The target is 1-(5-phosphoribosyl)-5-[(5-phosphoribosylamino)methylideneamino] imidazole-4-carboxamide isomerase, a histidine biosynthesis enzyme, from Prochlorococcus marinus. Its site consists of helices and neighboring loops toward the C-terminus, where a 65-residue minibinder places its second and third helices.

Target sequence: MEIIPAIDLLDSVCVRLHQGDYEKVTRFSEDPVDQALSWQKQGATRLHLVDLDGAKSGEPVNDSCVRAITSALNIPVQLGGGVRTLERAEELLAYGLEQVILGTVAIEQPQLVKQLAQRNPGRIIVGIDAKNGKVATRGWISQSEVNATDLASDFNAAGIAAIISTDIATDGTLEGPNLESLRAMANASSVPVIASGGVGCMADLLSLLALEPYGVSGVIVGRALYDGKVDLKEAIRAIGDGRLQDPPTSKPLMA

Starting binder: MSEEERELEQHLARAPRLRLEEYRETVIRIALIVLGQPPERAEQLEREVRRRLEEIEEERRRRAR

Modelled complex:
Amino acid sequence: MEIIPAIDLLDSVCVRLHQGDYEKVTRFSEDPVDQALSWQKQGATRLHLVDLDGAKSGEPVNDSCVRAITSALNIPVQLGGGVRTLERAEELLAYGLEQVILGTVAIEQPQLVKQLAQRNPGRIIVGIDAKNGKVATRGWISQSEVNATDLASDFNAAGIAAIISTDIATDGTLEGPNLESLRAMANASSVPVIASGGVGCMADLLSLLALEPYGVSGVIVGRALYDGKVDLKEAIRAIGDGRLQDPPTSKPLMA
Amino acid sequence: MSEEERELEQHLARAPRLRLEEYRETVIRIALIVLGQPPERAEQLEREVRRRLEEIEEERRRRAR
């Protein structure tokens, strides 16, 4: 399972929001490029970026920061937040991002997402943010009556690269992932599912391995890394794609 | 207590002392047991099991020092 560190950008600074609430901001780093390089050095194989200014207001406040990160790293970088047009998505891909993540627009303009995926094979991810199995939009301000699994299945033939499944209720809370919702999402999806939200300890990551056979191939980890509840090197050794058994005489990894 | 719940309790009881590979497989097994329950029971059991696993991880860290 691929472990994907997250960097959330607000005014070009690394932050975390509690359950998407812009009034509950925690700052972790003044230099997002140094933070990205630190995750790469610790063995990250992919970086997840969230443009919180783009998600909130639609303003491209963080573009120079995003370009600096993609230029500095040797690993794939994926970005979401406020991407609503073909032009904006393709502009971001031109910065060197491996994928662009489309959230609200996947509900409001599904044909635009399908068109983008056809034009840019392997470069488009659909982000589905949900609470109680119902999709939320516009940075979680609005909730729809659309089932998250129904939305996922609408993209099965579209040529998207993956689905990111975020449980709004658990994101930034450290209360654990919603395993049942992730299994349901993986069963509905013909593409890899990336888990997001609620990881608070190594046991959460280990539990997600039960879903790897269902198609959950990655997990985004934010606050748990910054709070020291999860060590990235230990997590990669325990659940990563090349995960190894401990040598007969070595100390076990903390799980 | 069902046979599955009894198995789950046995897994939780031995987990603090397991090597990483065995601990990983044990946690996977526990997750599969929880996911196999009826939805209402699975939700309740998942919260209880996670709390216990978090405590077990803290114990495992202490043992590794």
């Amino acid at each position: 399972m691929e472990i994907i560190p997250a960097i959330d950008l607000l005014d070009s600074v690394c932050v975390r929001l509690h359950q998407g609430d812009y009034e509950k901001v925690t700052r972790f780093s003044e230099d997002p490029v140094d933070q990205a390089l630190s995750w790469q050095k610790q063995g990250a194989t992919r970086l997840h970026l969230v443009d919180l200014d783009g998600a909130k207001s639609g303003e491209p406040v963080n573009d120079s920061c995003v370009r600096a990160i993609t230029s500095a790293l040797n690993i794939p970088v994926q970005l979401g937040g406020g991407v609503r047009t073909l032009e904006r998505a393709e502009e971001l891909l031109a910065y060197g991002l491996e994928q662009v993540i489309l959230g609200t627009v996947a509900i409001e303009q599904p044909q635009l997402v399908k068109q983008l995926a056809q034009r840019n094979p392997g470069r488009i991810i659909v982000g589905i943010d949900a609470k109680n199995g119902k999709v939320a939009t516009r940075g979680w301000i609005s909730q729809s009556e659309v089932n998250a699994t129904d939305l996922a299945s609408d993209f099965n033939a579209a040529g998207i690269a993956a689905i990111i499944s975020t449980d709004i209720a658990t994101d930034g809370t450290l209360e654990g992932p919603n395993l049942e919702s992730l299994r349901a999402m993986a069963n509905a999806s013909s593409v890899p599912v990336i888990a997001s939200g609620g990881v608070g300890c190594m046991a959460d990551l280990l539990s997600l391995l039960a879903l790897e056979p269902y198609g959950v191939s990655g997990v985004i980890v934010g606050r748990a890394l910054y709070d020291g509840k999860v060590d990235l090197k230990e997590a990669i050794r325990a659940i990563g794609d090349g995960r190894l058994q401990d040598p007969p005489t070595s100390k076990p990894l903390m799980a | 207590m069902s046979e599955e719940e009894r198995e789950l309790e046995q897994h939780l009881a031995r987990a603090p002392r397991l090597r990483l590979e065995e601990y990983r497989e044990t946690v996977i097994r526990i997750a599969l047991i929880v996911l196999g329950q009826p939805p209402e029971r699975a939700e309740q059991l998942e919260r209880e099991v996670r709390r216990r696993l978090e405590e077990i991880e803290e114990e495992r860290r202490r043992r590794a020092r």

All structures and effects here come from computation, not experiment. Residues numbered up to 65 belong to the binder, and higher numbers to the target. Each variant is compared with the parent sequence, the best design so far.

## Variant 1

With Arg19→Gln, Leu35→Asp and Arg50→Tyr, predicted affinity falls sharply. No reliable complex emerges, so we reason from the parent. There, Arg19 hydrogen-bonds to the Pro247 backbone, and Leu35, on helix 2, rests against Leu179, Glu180 and Arg183. Arg50, on helix 3, forms a salt bridge with Asp204 and hydrogen-bonds to the backbone of Leu174 and Glu175. Tyrosine cannot supply that charge, and aspartate suits a leucine neighbor poorly.

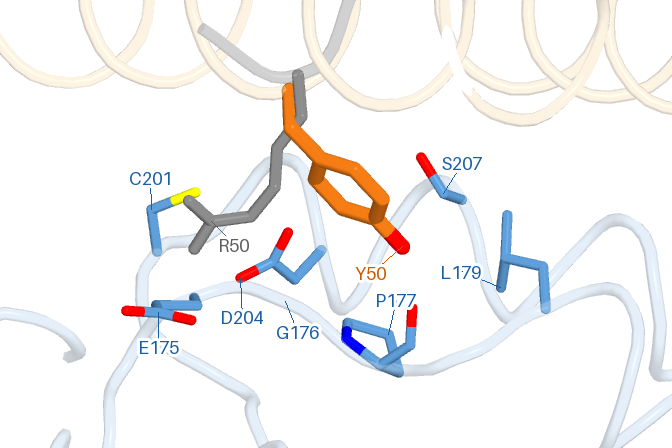
Arg50→Tyr overlaid on the parent pose near Glu175 and Asp204, with the old side chain gray, the new one orange and target residues blue. Throughout, dashed lines are the polar contacts of just the one model drawn; the discussion ignores those that don't recur across predictions.

## Variant 2

Leu35→Lys with Arg60→Phe is predicted to bind far more weakly. The binder finds no dependable position. Arg60 only grazes Ala255, so suspicion falls on Lys35, which would bring a positive charge beside Arg183.

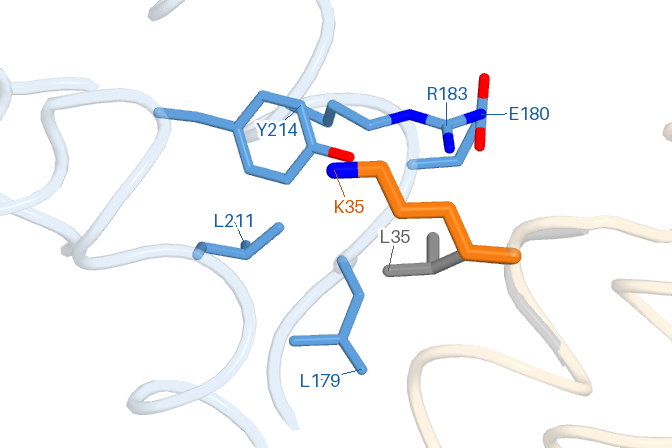
Leu35→Lys overlaid on the parent pose, with Leu179, Glu180 and Arg183.

## Variant 3

The predicted effect of Glu21→Lys, Arg24→Met and Leu35→Asn is strongly negative. The binding mode becomes uncertain. In the parent, Glu21 touches Gln245, while Arg24, on helix 2, lies against Leu206, Leu209 and Arg243 and hydrogen-bonds to the Ala238 backbone. Methionine could pack but cannot donate that bond, and Asn35 offers less nonpolar surface than leucine.

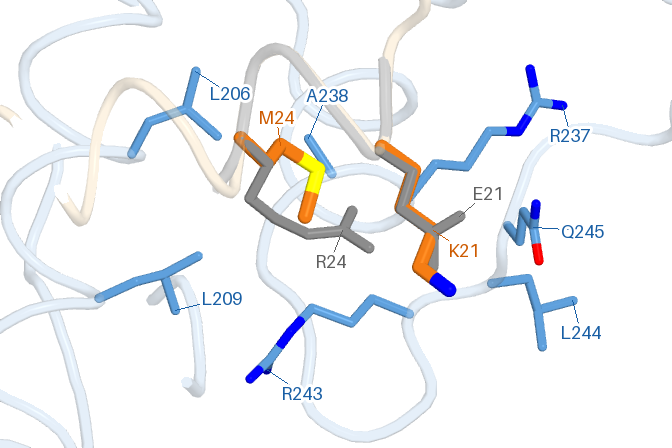
Arg24→Met and Glu21→Lys overlaid on the parent pose, with Leu206, Ala238 and Gln245.

## Variant 4

Arg19→Tyr, Leu35→Glu and Arg50→Glu together decrease predicted affinity greatly. No convincing arrangement remains. Glu50 would face Asp204 with a like charge. Glu35 might pair with Arg183, but would also neighbor acidic Glu180 and nonpolar Leu179.

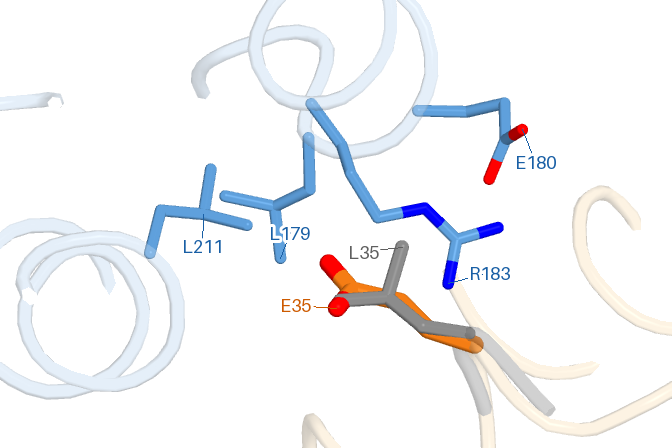
Leu35→Glu overlaid on the parent pose, with Leu179, Glu180 and Arg183.

## Variant 5

Leu20→Glu, Arg50→Val and Arg60→Leu give a binder predicted to bind much worse. Its placement is unresolved. Leu20 and Arg60 only skim the target in the parent, so the likeliest cost is at position 50, where valine provides neither a salt bridge nor side-chain hydrogen bonds.

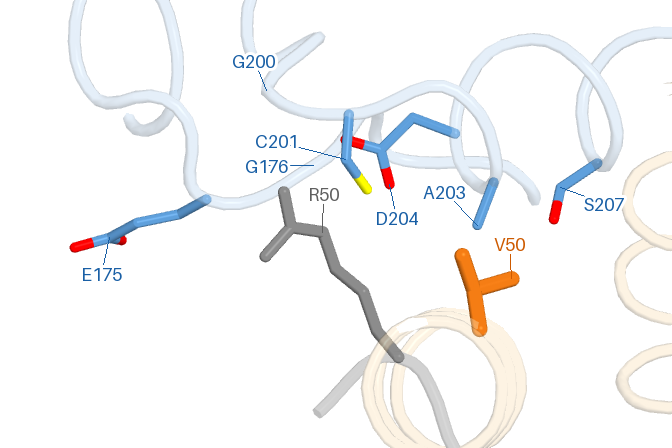
Arg50→Val overlaid on the parent pose, with Glu175, Gly176 and Asp204.

## Variant 6

Predicted affinity drops steeply with Leu20→Phe, Arg50→Tyr and Ala64→Val. The complex cannot be modelled with confidence. Phe20 and Val64 enlarge nonpolar side chains, the latter beside Met254, while Tyr50 again removes the charge partner of Asp204, a plausible cause.

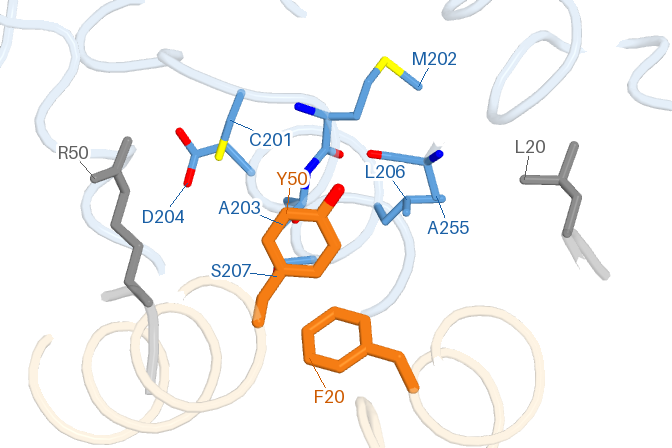
Arg50→Tyr and Leu20→Phe overlaid on the parent pose, with Asp204, Leu206 and Ala255.

## Variant 7

Arg19→Phe with Val27→His has a large negative predicted effect. No trustworthy pose results. Phenylalanine cannot reproduce the side-chain hydrogen bonding of Arg19, which sits in a loop. Val27, on helix 2, fits against Leu206 and Ser207, where a bulkier, polar ring may be unwelcome.

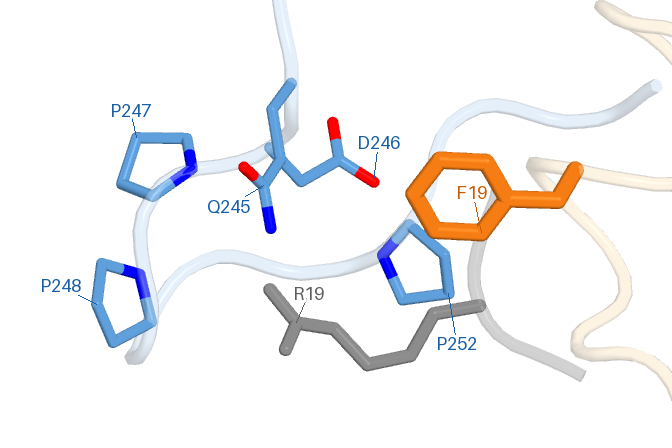
Arg19→Phe overlaid on the parent pose, with Asp246, Pro247 and Pro248.

## Variant 8

Combining Arg24→Asp and Leu53→Tyr, the binder is predicted to bind much more weakly. It has no well-defined pose. Aspartate could in principle attract Arg243, but lacks arginine's reach and hydrogen-bond donors. Tyr53 may also crowd Ala203, which Leu53 contacts from helix 3.

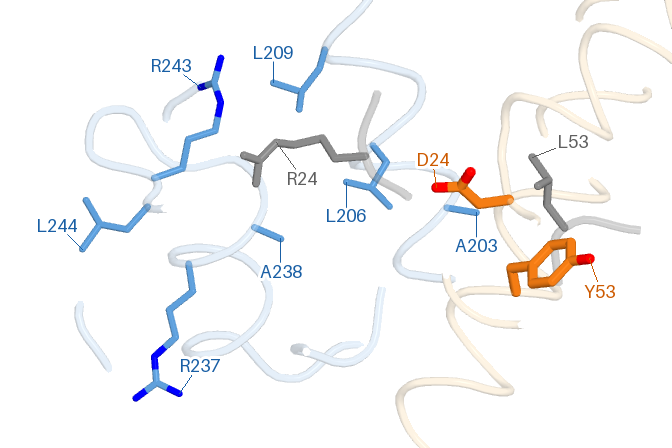
Arg24→Asp and Leu53→Tyr overlaid on the parent pose, with Ala203, Leu206 and Arg243.

## Variant 9

With Tyr23→Ala, Val27→Tyr and Leu53→Met, predicted affinity decreases markedly. Ala23 gives up the contact with Leu206, Tyr27 meets Ala203 and Leu206 instead of Leu206 and Ser207, and Met53 stays on Ala203. The binder shifts: Glu57 loses its packing on Met202 and Ala203, although Leu20 gains contacts and Glu21 pairs with Arg237. Moving bulk from position 23 to 27 may spoil the fit between the helices.

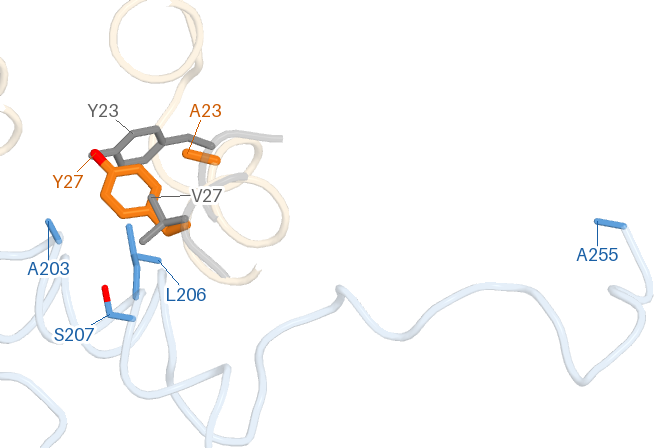
Val27→Tyr and Tyr23→Ala, with Ala203, Leu206 and Ser207.

## Variant 10

With Glu25→Ala and Glu46→Asn, predicted affinity rises. Position 25 makes no lasting target contact either way. On helix 3, Glu46 hydrogen-bonds to the Leu179 backbone, whereas Asn46 only brushes Pro177 and Leu179, so the contacts do not explain the gain. Both substitutions enter the parent sequence.

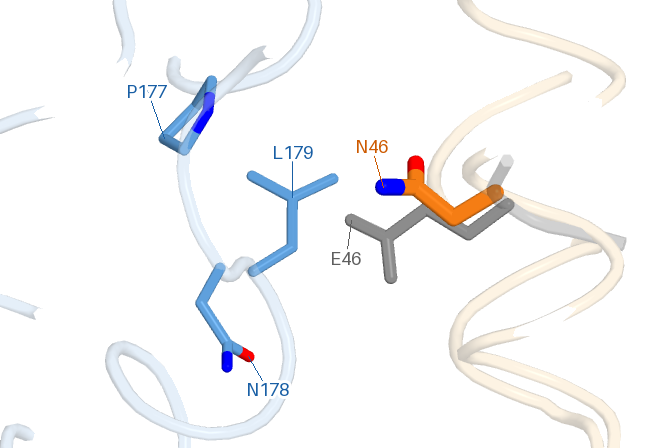
Glu46→Asn, with Pro177, Asn178 and Leu179.

## Variant 11

Tyr23→Val, Arg24→Glu and Asn46→Asp are predicted to make binding far worse. No credible complex forms. Valine offers Leu206 less surface than a ring, Glu24 cannot donate a side-chain hydrogen bond to Ala238, and Asp46 restores a negative charge near Leu179. Any of these could contribute.

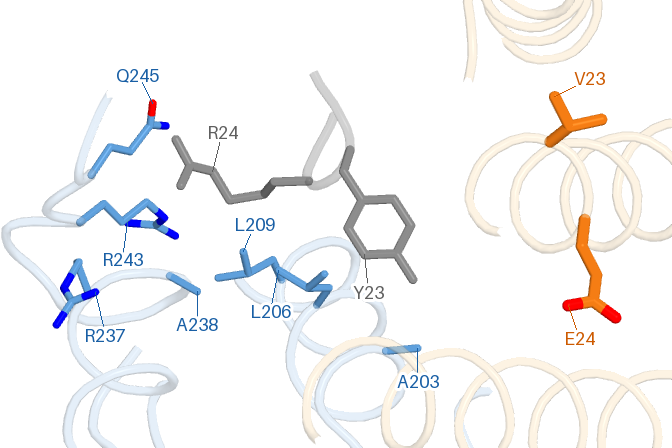
Arg24→Glu and Tyr23→Val overlaid on the parent pose, with Leu206, Ala238 and Arg243.

## Variant 12

The predicted effect of Leu32→Asn, Glu43→Val and Gln44→Glu is positive. Asn32 loosens leucine's contact with Ala210, Val43 newly grazes Glu180, and position 44 stays off the target. Nearby, Leu35 trades Glu180 for Leu211, Pro39 settles on Glu180, and Asn46 hydrogen-bonds to the Pro177 backbone, while Arg50 loses its bond to Glu175. Removing an acid near Glu180 may permit this repacking, though no substitution is tested alone. All three are carried forward.

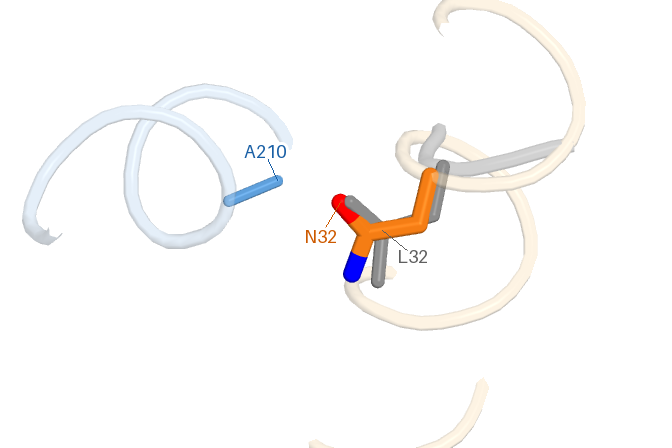
Leu32→Asn, with Ala210.

## Variant 13

With Leu20→Phe and Tyr23→Phe, the binder is predicted to bind more tightly. On helix 2, Leu20 reaches only Ala238, but Phe20 covers Leu206 too, and Phe23 keeps its Leu206 contact without a hydroxyl. The rings plausibly bury this leucine better. Arg24 gains a salt bridge with Asp246 despite approaching Arg243, and the Asn46 hydrogen bond moves to Leu179, while Leu53 and Glu57 lose packing on Ala203. Both substitutions are kept, suggesting that Phe20 was not the problem in variant 6.

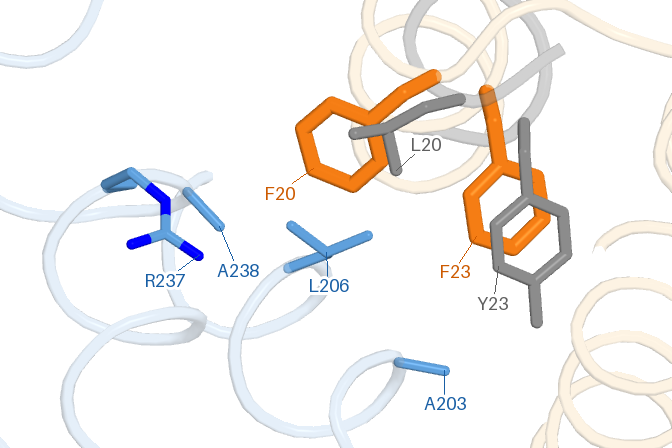
Leu20→Phe and Tyr23→Phe, with Leu206 and Ala238.

## Variant 14

Predicted affinity falls a long way with Phe20→Tyr, Glu22→Asp and Leu35→Ala. The pose becomes unreliable. Position 22 has no persistent target contact in the parent. Tyr20 adds a hydroxyl near a nonpolar patch, and Ala35 is probably too small to span Leu179, Arg183 and Leu211.

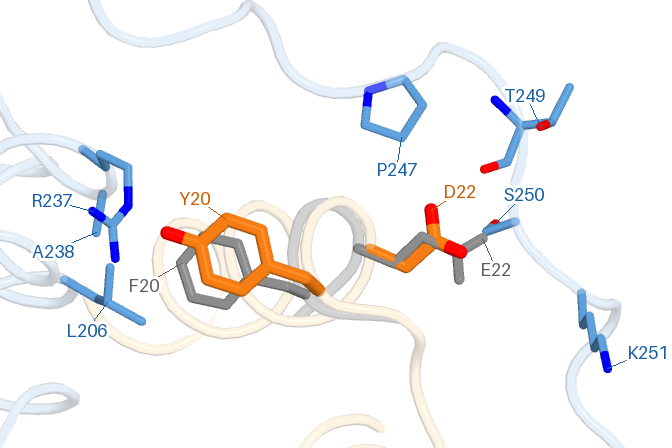
Phe20→Tyr and Glu22→Asp overlaid on the parent pose, with Leu206, Arg237 and Ala238.

## Variant 15

Ile28→Tyr with Glu54→Asp is predicted to bind worse. On helix 2, Tyr28 keeps the same partners as isoleucine, Leu209 and Ala210. On helix 3, the shorter Asp54 no longer reaches Cys201. Packing on Ala203 returns, but the Arg50 bond to Glu175 and an Arg61 salt bridge with Glu234, both present in this parent, disappear. These losses may outweigh the gain.

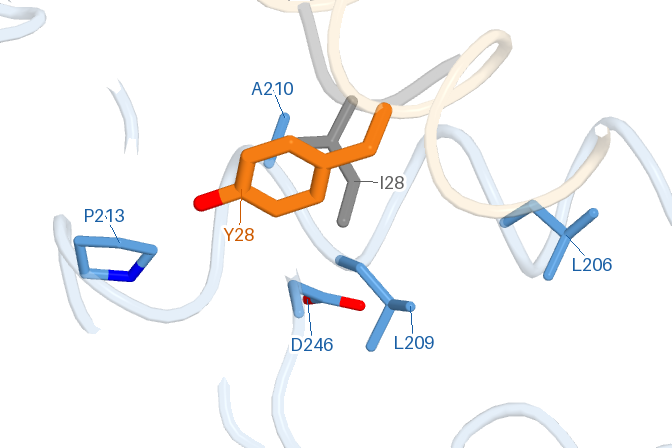
Ile28→Tyr, with Leu206, Leu209 and Ala210.

## Variant 16

Phe20→Asn, Val27→Phe and Leu35→Glu have a strongly negative predicted effect. The binder's placement is doubtful. Asn20 removes a ring from Leu206, Phe27 may overfill valine's space, and Glu35 puts a charge against Leu179 and Leu211.

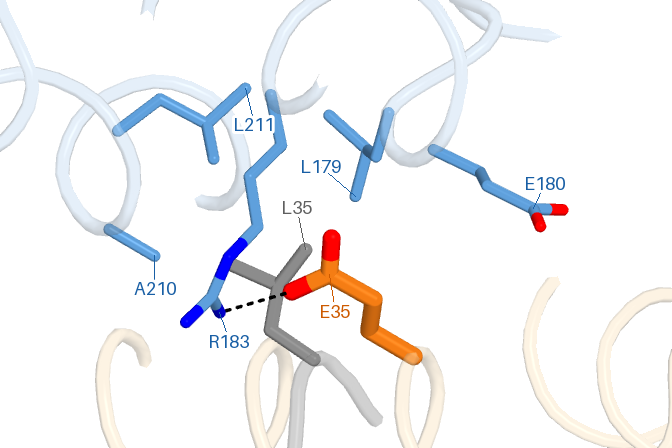
Leu35→Glu, with Leu179, Arg183 and Leu211.

## Variant 17

Gln10→Glu and Glu21→Lys leave predicted affinity essentially unchanged. Position 10, on helix 1, stays clear of the target, and Lys21 exchanges a glancing contact with Asp246 for packing on Leu244. This tolerance suggests that the other substitutions drove the decline in variant 3. The parent sequence is retained.

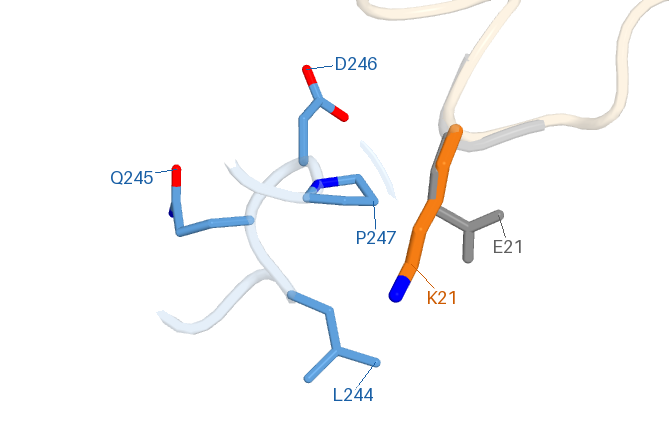
Glu21→Lys, with Leu244, Gln245 and Asp246.

## The resulting design

The best design is variant 13, carrying Leu20→Phe, Tyr23→Phe, Glu25→Ala, Leu32→Asn, Glu43→Val, Gln44→Glu and Glu46→Asn. It is predicted to bind far more tightly than the starting binder, with a confidently modelled interface.

Final binder: MSEEERELEQHLARAPRLRFEEFRATVIRIANIVLGQPPERAVELNREVRRRLEEIEEERRRRAR

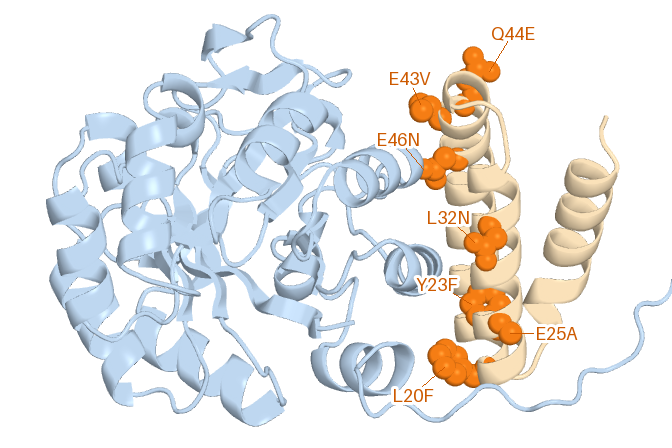
The final complex, with the target pale blue, the binder pale orange and side chains that differ from the start as orange spheres.

## What the target wants

Because substitutions always come in groups, these preferences are inferences. On helix 2, the predictions favor nonpolar cover for the target's Leu206, Leu209 and Ala210: phenylalanines at 20 and 23, compact valine at 27 and isoleucine at 28. They favor leucine at 35, against Leu179, Arg183 and Leu211.

They also favor two arginines, whose long side chains combine packing, backbone hydrogen bonds and salt bridges: Arg24 toward Ala238 and Asp246, and Arg50 toward Leu174, Glu175 and Asp204. Along helix 3, uncharged Val43 and Asn46 suit the region around Leu179 and Glu180, Glu54 reaches Cys201, Glu57 hydrogen-bonds to the backbone of Met202 and Ala203, and Arg61 pairs with Glu234.

The changes to avoid are replacing either of those two arginines, putting a ring at 27, and making position 35 polar or small. Every variant that includes one of them is predicted to bind far more weakly.